The starting design was a 92-residue helical minibinder set against a Thoeris anti-defense Tad2 family protein from Bacillota, of which the sequence shown may be a single domain. All structures and effects on binding were computed with a model that scored the interface, and none was measured.

Target sequence: MNFGQALEEVKKGKAMRLPKWGKDVTVRAQFPDEHSKMTAPYLYVESRFGRVPWKETMIELFAENWEVAE

Starting binder sequence: SFEEKTRAVKRSLLRIYRLVLRAPGDTGEIRRKVRDLVALLREMAKSPDFDDAYASVLELLRRFLAHPNLSAEKQQRYMVQSAARMGVNENQ

Predicted structure:
């Protein structure tokens, strides 16, 4: 699926990844709760190194082989 | 070989990550190691085995170099995401 299709699944609470990434590597969304008016949603990478805000590349945004994970 | 170069890429990512954790202010040494790694990846880009994971890492490291005054946190974020994309094992 393309990035937009995968992103819709991530907004529903799933994760997305590209097949060539390390096997533990996924991207998820963090949404602000209703009591936090200062925080926008953002994407983060989850891996064995912890969680960090995702730094996307154009190669990845235009990829068509995104996979949805749990 | 391409596989030997891939192992060298993974080792270099881990060394740089550890250096960023231990001595983030040693920016000259960190940036020199990143430049050397970029050069290796650019050489590897001539191979048909060079896939999008390698290309994404090369893009991130070039962005790292484009920012001369990265904070310790920003340096870590670049290195974590690069290592993760390549499947680097922290204890290798």

The binder sat mainly on the target's loops, using its third and fourth helices. On helix 3, D52 rested on the target's I59, S56 hydrogen-bonded to T57 and E60, E59 and L60 lay against T57, and R63 bonded to the backbone of E56. On helix 4, R77 through R85 covered a patch that included the target's W21, V25, F49 and V52 through K55, with R85 forming a salt bridge to E60. The binder's Y17, on helix 1, also reached F49. This design was the first template, the best design so far on which new mutations were made.

The first design combined D51Q and A84Q, and it ranked lower than the template. The binder's D51, in a loop, had lain against the target's K20, while A84 on helix 4 had touched V25 and shared a backbone hydrogen bond with G22. The model could not place the mutant reliably. Either the loss of a negative charge beside a lysine or the added bulk at 84 could have been responsible.

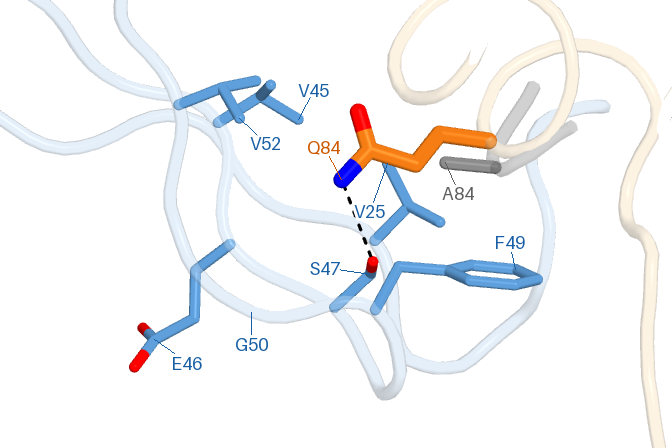
A84Q near the target's V25, V45, S47, F49 and V52, with the old side chain in gray, the new one in orange and target residues in blue. Throughout, dashed lines are the polar contacts of just the one model drawn; some don't hold up in repeat predictions, and the text doesn't count them.

With A84M alone, predicted binding was reduced, and again no dependable pose emerged. Methionine is hydrophobic and might seem a good partner for the target's V25. However, a backbone hydrogen bond like the one to G22 requires the two chains to come close, which probably left little room for a side chain longer than alanine.

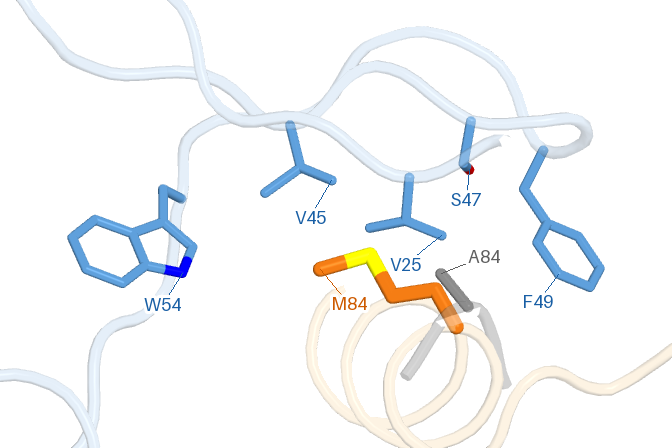
A84M with the target's V25, V45, S47, F49 and W54.

The Q81Y design was expected to be a weaker binder. From helix 4, Q81 had lain along the target's V52, W54 and K55 and hydrogen-bonded to the backbone of P53 and K55. The tyrosine version had no trustworthy placement. A side-chain amide can both donate and accept hydrogen bonds at a short reach, an arrangement that a large, rigid ring was unlikely to reproduce.

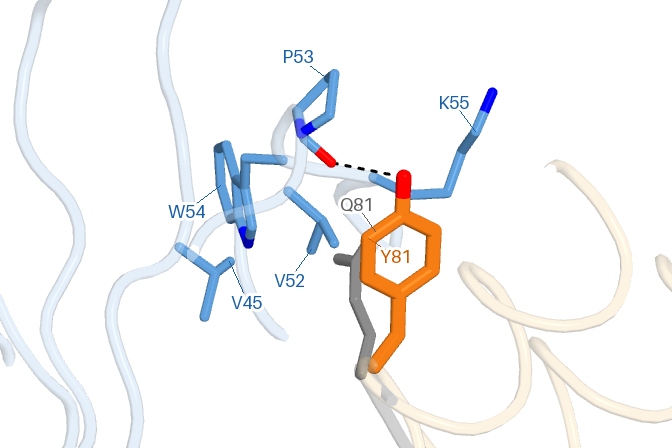
Q81Y with the target's V45 and V52 through K55.

Pairing A83M with N89Q gave a design that ranked far higher. On helix 4, M83 lay against the target's F49 as alanine had, but offered the ring a larger, flexible hydrophobic surface. In the following loop, N89 had only grazed the target's R48, whereas the longer Q89 hydrogen-bonded to it. Two unchanged binder residues also joined in: L14 met F49, and E90 settled against R48 in a salt bridge. The gain plausibly came from this fuller enclosure of R48 and F49, though it could not be divided between the mutations. Both were carried into the new template.

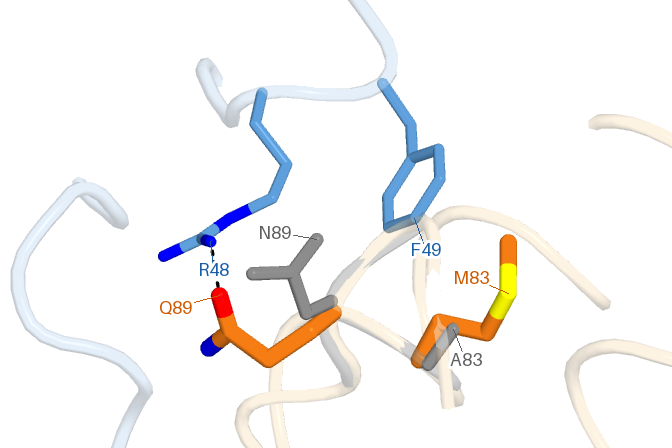
N89Q and A83M with the target's R48 and F49.

R63F was inferior to this template by the score. The binder's R63, on helix 3, had hydrogen-bonded to the backbone of the target's E56, although its positive charge sat close to that of K55. Phenylalanine removed the like-charge pairing and leaned on K55, but could not make the hydrogen bond. The binder's L14 and Y78 also lost their contacts with F49 and K55, and the salt bridge from E90 to R48 opened. Relieving the repulsion apparently did not make up for these losses.

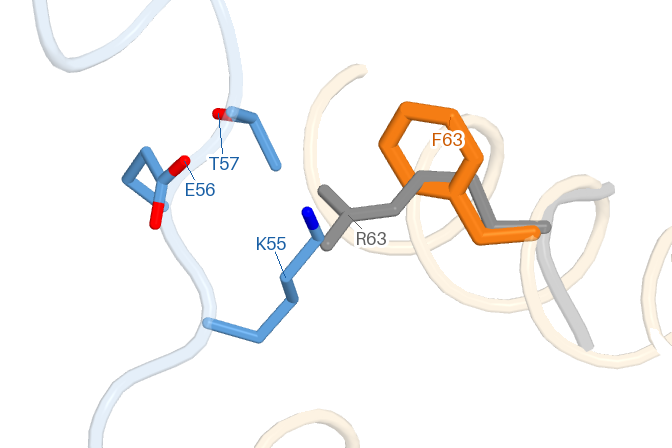
R63F with the target's K55, E56 and T57.

R77V left predicted binding essentially unchanged, so it was not adopted. On helix 4, arginine had rested on the target's V52 and P53, while valine touched V52 and K55. Trading a long, charged side chain for a short, hydrophobic one at no clear cost suggested that the arginine's charge contributed little here.

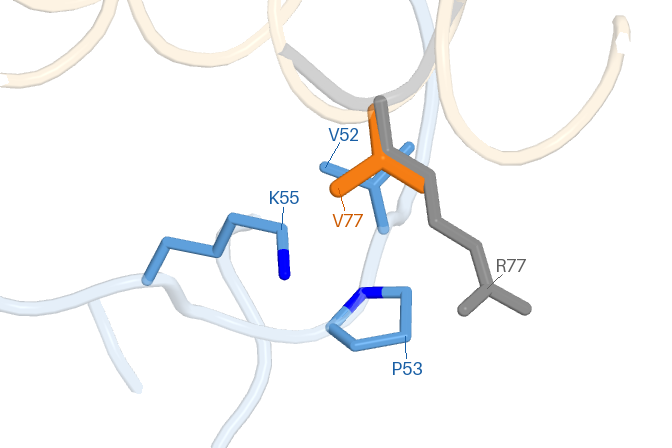
R77V with the target's V52, P53 and K55.

The A53L design ranked about level with the template, which stayed in place. On helix 3, A53 had only brushed the target's K20, and leucine made fuller contact with it. Elsewhere, the binder lost the contact of L14 with F49, the hydrogen bond from S56 to T57 and the salt bridge from E90 to R48. The gain and losses may have offset each other, and none of those three contacts seemed indispensable.

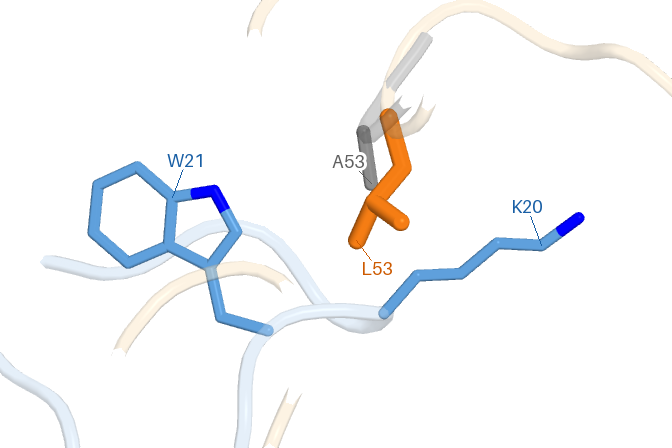
A53L with the target's K20 and W21.

For A84Y, predicted binding was greatly reduced. Tyrosine touched the target's W21, V25 and V45 and hydrogen-bonded to W54, which looked richer than what alanine offered. Yet the backbone bond to G22 was gone, and the binder's L14 and E90 came away from F49 and R48. As with methionine, the likely trouble was bulk where the chains needed to approach closely. A residue can gain contacts of its own while the interface as a whole suffers.

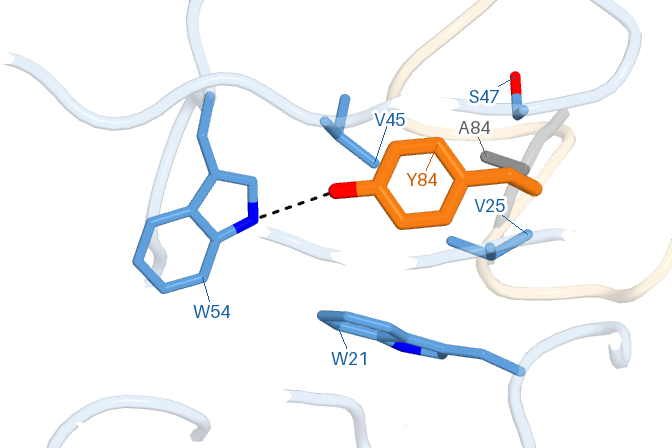
A84Y with the target's W21, V25, V45, S47 and W54.

A design carrying M83F and E90D ranked far lower. In the template, the binder's M83 lay on the target's F49, and E90 touched both R48 and F49 while pairing with the arginine's charge. The mutant's position on the target was too uncertain to yield contacts. Phenylalanine is stiffer than methionine, and aspartate holds its charge on a shorter arm than glutamate, so either could have spoiled the fit.

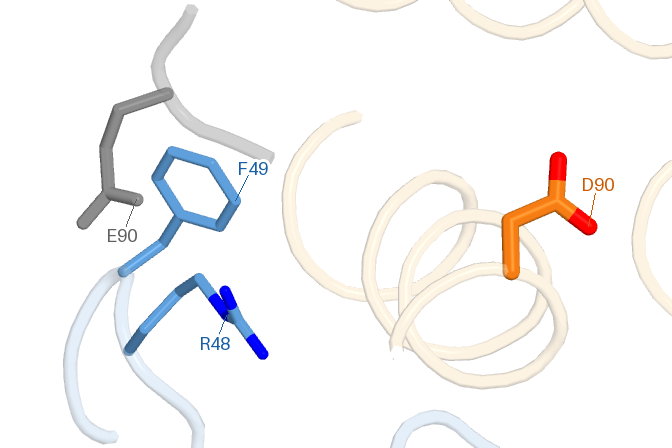
E90D, with the variant laid onto the template's pose, beside the target's R48 and F49.

Q81I together with E90V was expected to make a much weaker binder, and the model found no convincing arrangement for it. Both mutations replaced polar side chains with branched hydrophobic ones. Isoleucine could not supply the side-chain hydrogen bonds to the backbone of the target's P53 and K55, and valine could not form a salt bridge with R48. Their separate costs remained unknown.

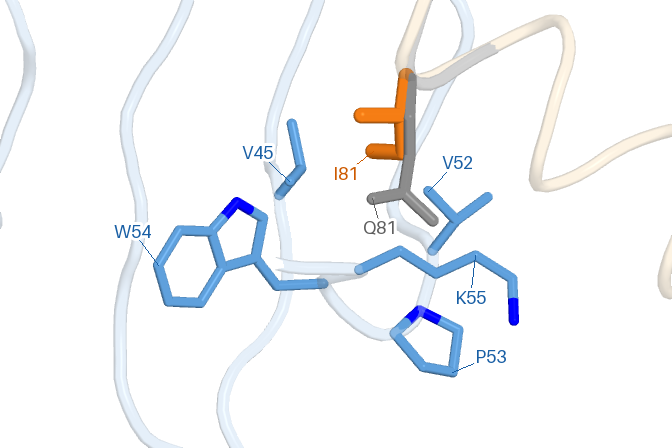
Q81I, with the variant laid onto the template's pose, beside the target's V45 and V52 through K55.

The combination of R77Q and V80A was markedly inferior by the score. Q77 kept contact with the target's V52 but not P53. On the same helix, V80 had nestled against both F49 and V52, which alanine hardly reached. The binder's L14 and E90 lost packing on F49 and R48, and its K74 came near the like charge of the target's K55. Since position 77 had already tolerated valine, the thinner hydrophobic contact at 80 was the likelier cause, although it was not tested alone.

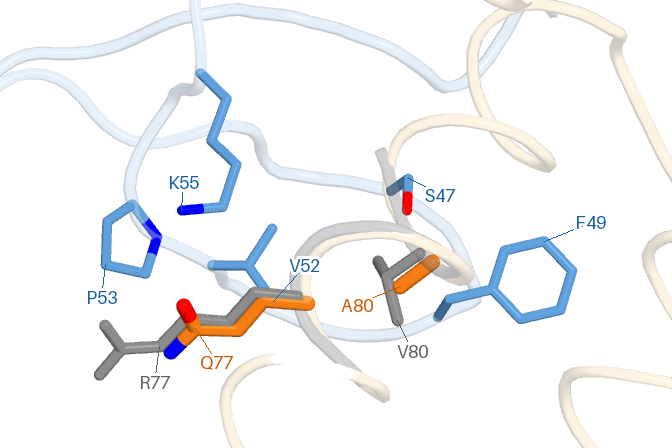
R77Q and V80A with the target's S47, F49, V52, P53 and K55.

On its own, E90L sharply reduced predicted binding and left the pose unresolved. Leucine might have suited the target's F49, but it offered nothing to the charge of R48. This single mutation showed that the binder's loop position 90 mattered. Because the A53L design had lost the salt bridge without ranking lower, the cost may also have reflected glutamate's shape or its effect on the loop.

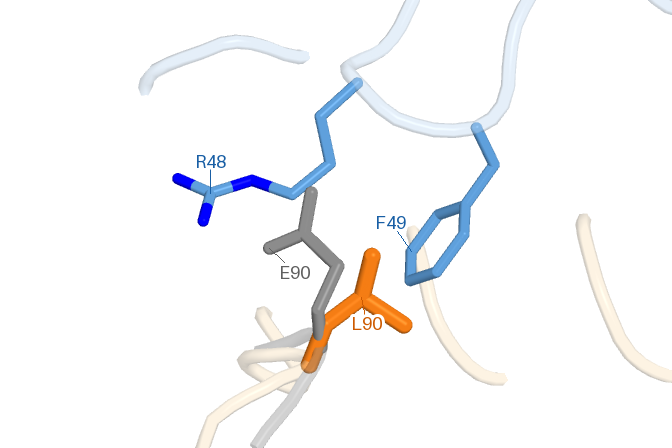
E90L with the target's R48 and F49.

The S56Q design ranked well below the template. The small serine on helix 3 had sat against the target's T57 and hydrogen-bonded to it. Glutamine instead bonded to W21 and lay against I59 and E60. It was still polar and still found a partner, but its extra length probably disturbed the close seating of helix 3 on the target.

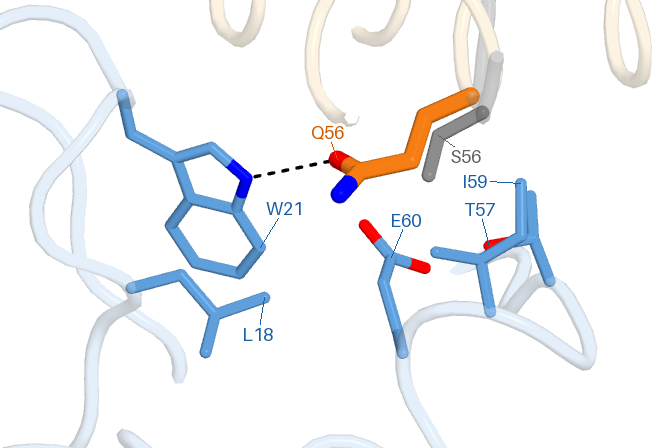
S56Q with the target's L18, W21, T57, I59 and E60.

M83I was expected to be a far weaker binder. The binder's methionine had lain against the target's F49, and with isoleucine no reliable complex was obtained. The two are similar in size and both hydrophobic, but isoleucine branches next to the backbone and has less reach. Shape and flexibility therefore seemed to matter at this position, beyond hydrophobicity.

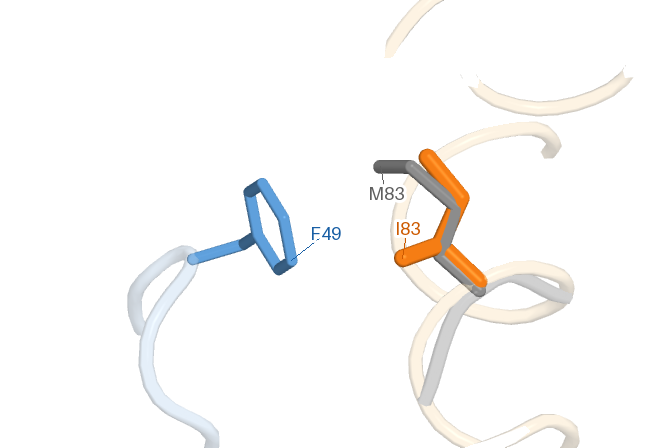
M83I with the target's F49.

When D52I was combined with Q81M, the design ranked much lower, and its placement was uncertain. The binder's D52 on helix 3 had touched the target's I59, for which isoleucine seemed a reasonable neighbor. Methionine roughly preserved the length of Q81 but lacked the amide that bonded to the backbone of P53 and K55. The result was consistent with a need for that amide, although D52I could also have contributed.

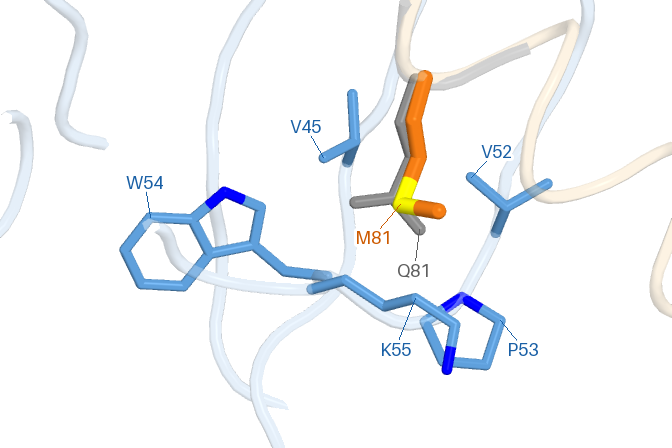
Q81M with the target's V45 and V52 through K55.

With R77G, predicted binding was improved. Arginine had covered the target's V52 and P53, whereas glycine made only a glancing contact with V52. The contacts did not explain the gain, and glycine usually destabilizes a helix. Since valine had made no clear difference, removing the charge was probably not enough, and having no side chain may have let helix 4 settle more comfortably. R77G became part of the template.

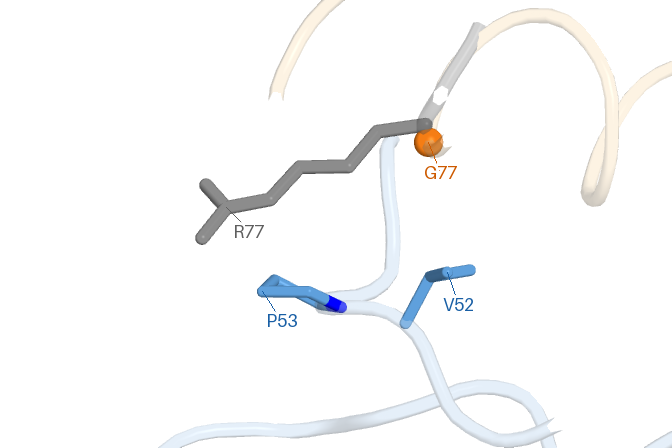
R77G with the target's V52 and P53.

Y17H proved inferior by the score. From helix 1, the binder's tyrosine had rested against the target's F49, but histidine scarcely reached it. The smaller, more polar ring presumably covered the phenylalanine less well, which again pointed to the value of hydrophobic contact around F49.

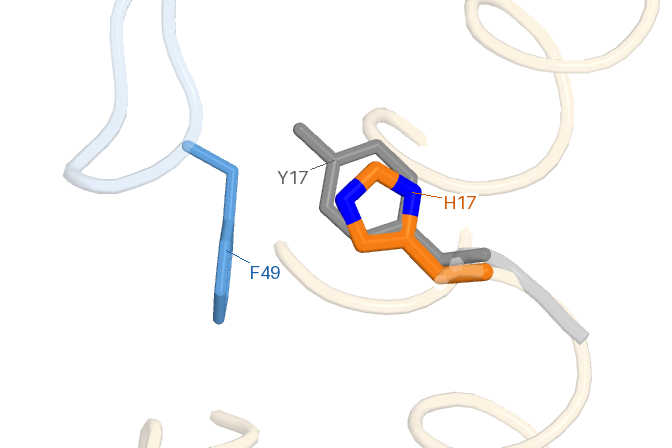
Y17H with the target's F49.

The Q81N design was expected to be a stronger binder. In the template, Q81 touched the target's V45, V52, W54 and K55 and bonded to the backbone of P53 and K55. Asparagine, one carbon shorter, gave up the two valines but kept both backbone bonds and the contacts with W54 and K55. Unlike tyrosine, isoleucine and methionine, it retained the amide, and it may have held that group in place with less crowding. The template now took on Q81N.

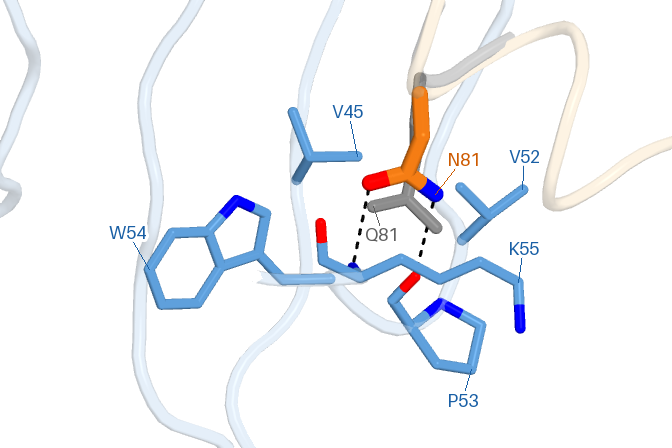
Q81N with the target's V45 and V52 through K55.

Introducing N81Y and E90Y greatly reduced predicted binding, and the model gave no dependable pose. The binder lost both the amide that bonded to the backbone of the target's P53 and K55 and the carboxylate that paired with R48. Tyrosine at 81 and the removal of glutamate at 90 had each fared poorly before, so both may have contributed.

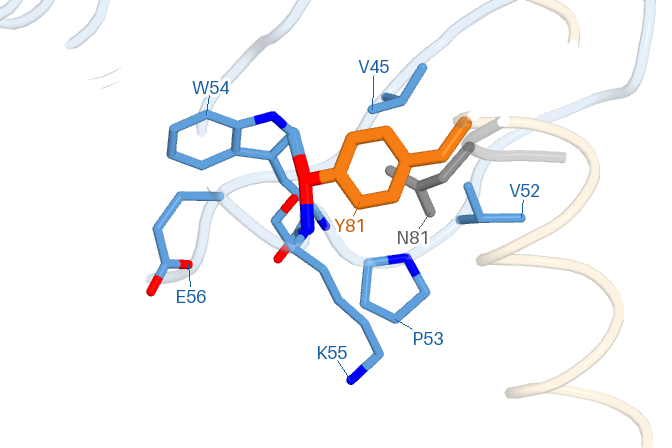
N81Y with the target's V45 and V52 through E56.

The best design overall was therefore the one carrying R77G, Q81N, A83M and N89Q. It ranked far higher than the starting design, and its interface was predicted with confidence.

Final binder sequence: SFEEKTRAVKRSLLRIYRLVLRAPGDTGEIRRKVRDLVALLREMAKSPDFDDAYASVLELLRRFLAHPNLSAEKQQGYMVNSMARMGVQENQ

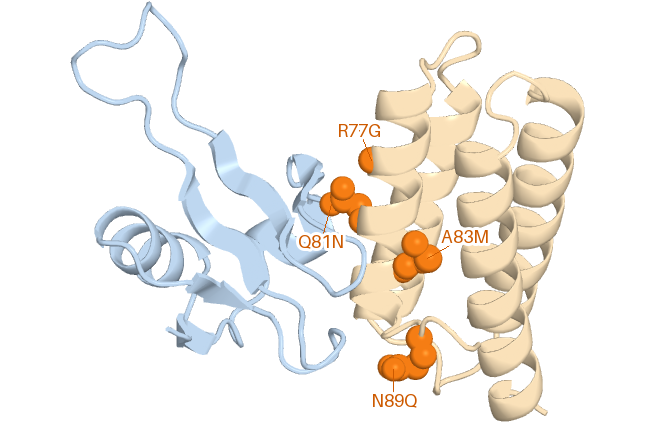
The whole final complex, with the target in pale blue, the binder in pale orange and the side chains that differ from the start as orange spheres.

Taken together, the predictions favored a binder that surrounded the target's F49 with hydrophobic side chains and met the neighboring R48 with polar ones. In the final design, the binder's L14, Y17, V80, M83 and V88 gathered around F49, while Q89 and E90 engaged R48. Methionine was preferred to isoleucine at 83, tyrosine to histidine at 17, and glutamate to leucine at 90.

Along the target's P53 to K55, the predictions favored an amide at binder position 81 to bond with the backbone, asparagine above glutamine, and no side chain at 77. They also favored a small alanine at 84 beside G22 and V25, a small serine at 56 beside T57, and arginine at 63 for the backbone of E56. The binder's R85 kept its salt bridge to E60 in the final design but was never varied. The changes to avoid, by these predictions, were added bulk at 56 or 84, less hydrophobic cover on F49, and hydrophobic or aromatic replacements for the polar side chains at 63, 81 and 90.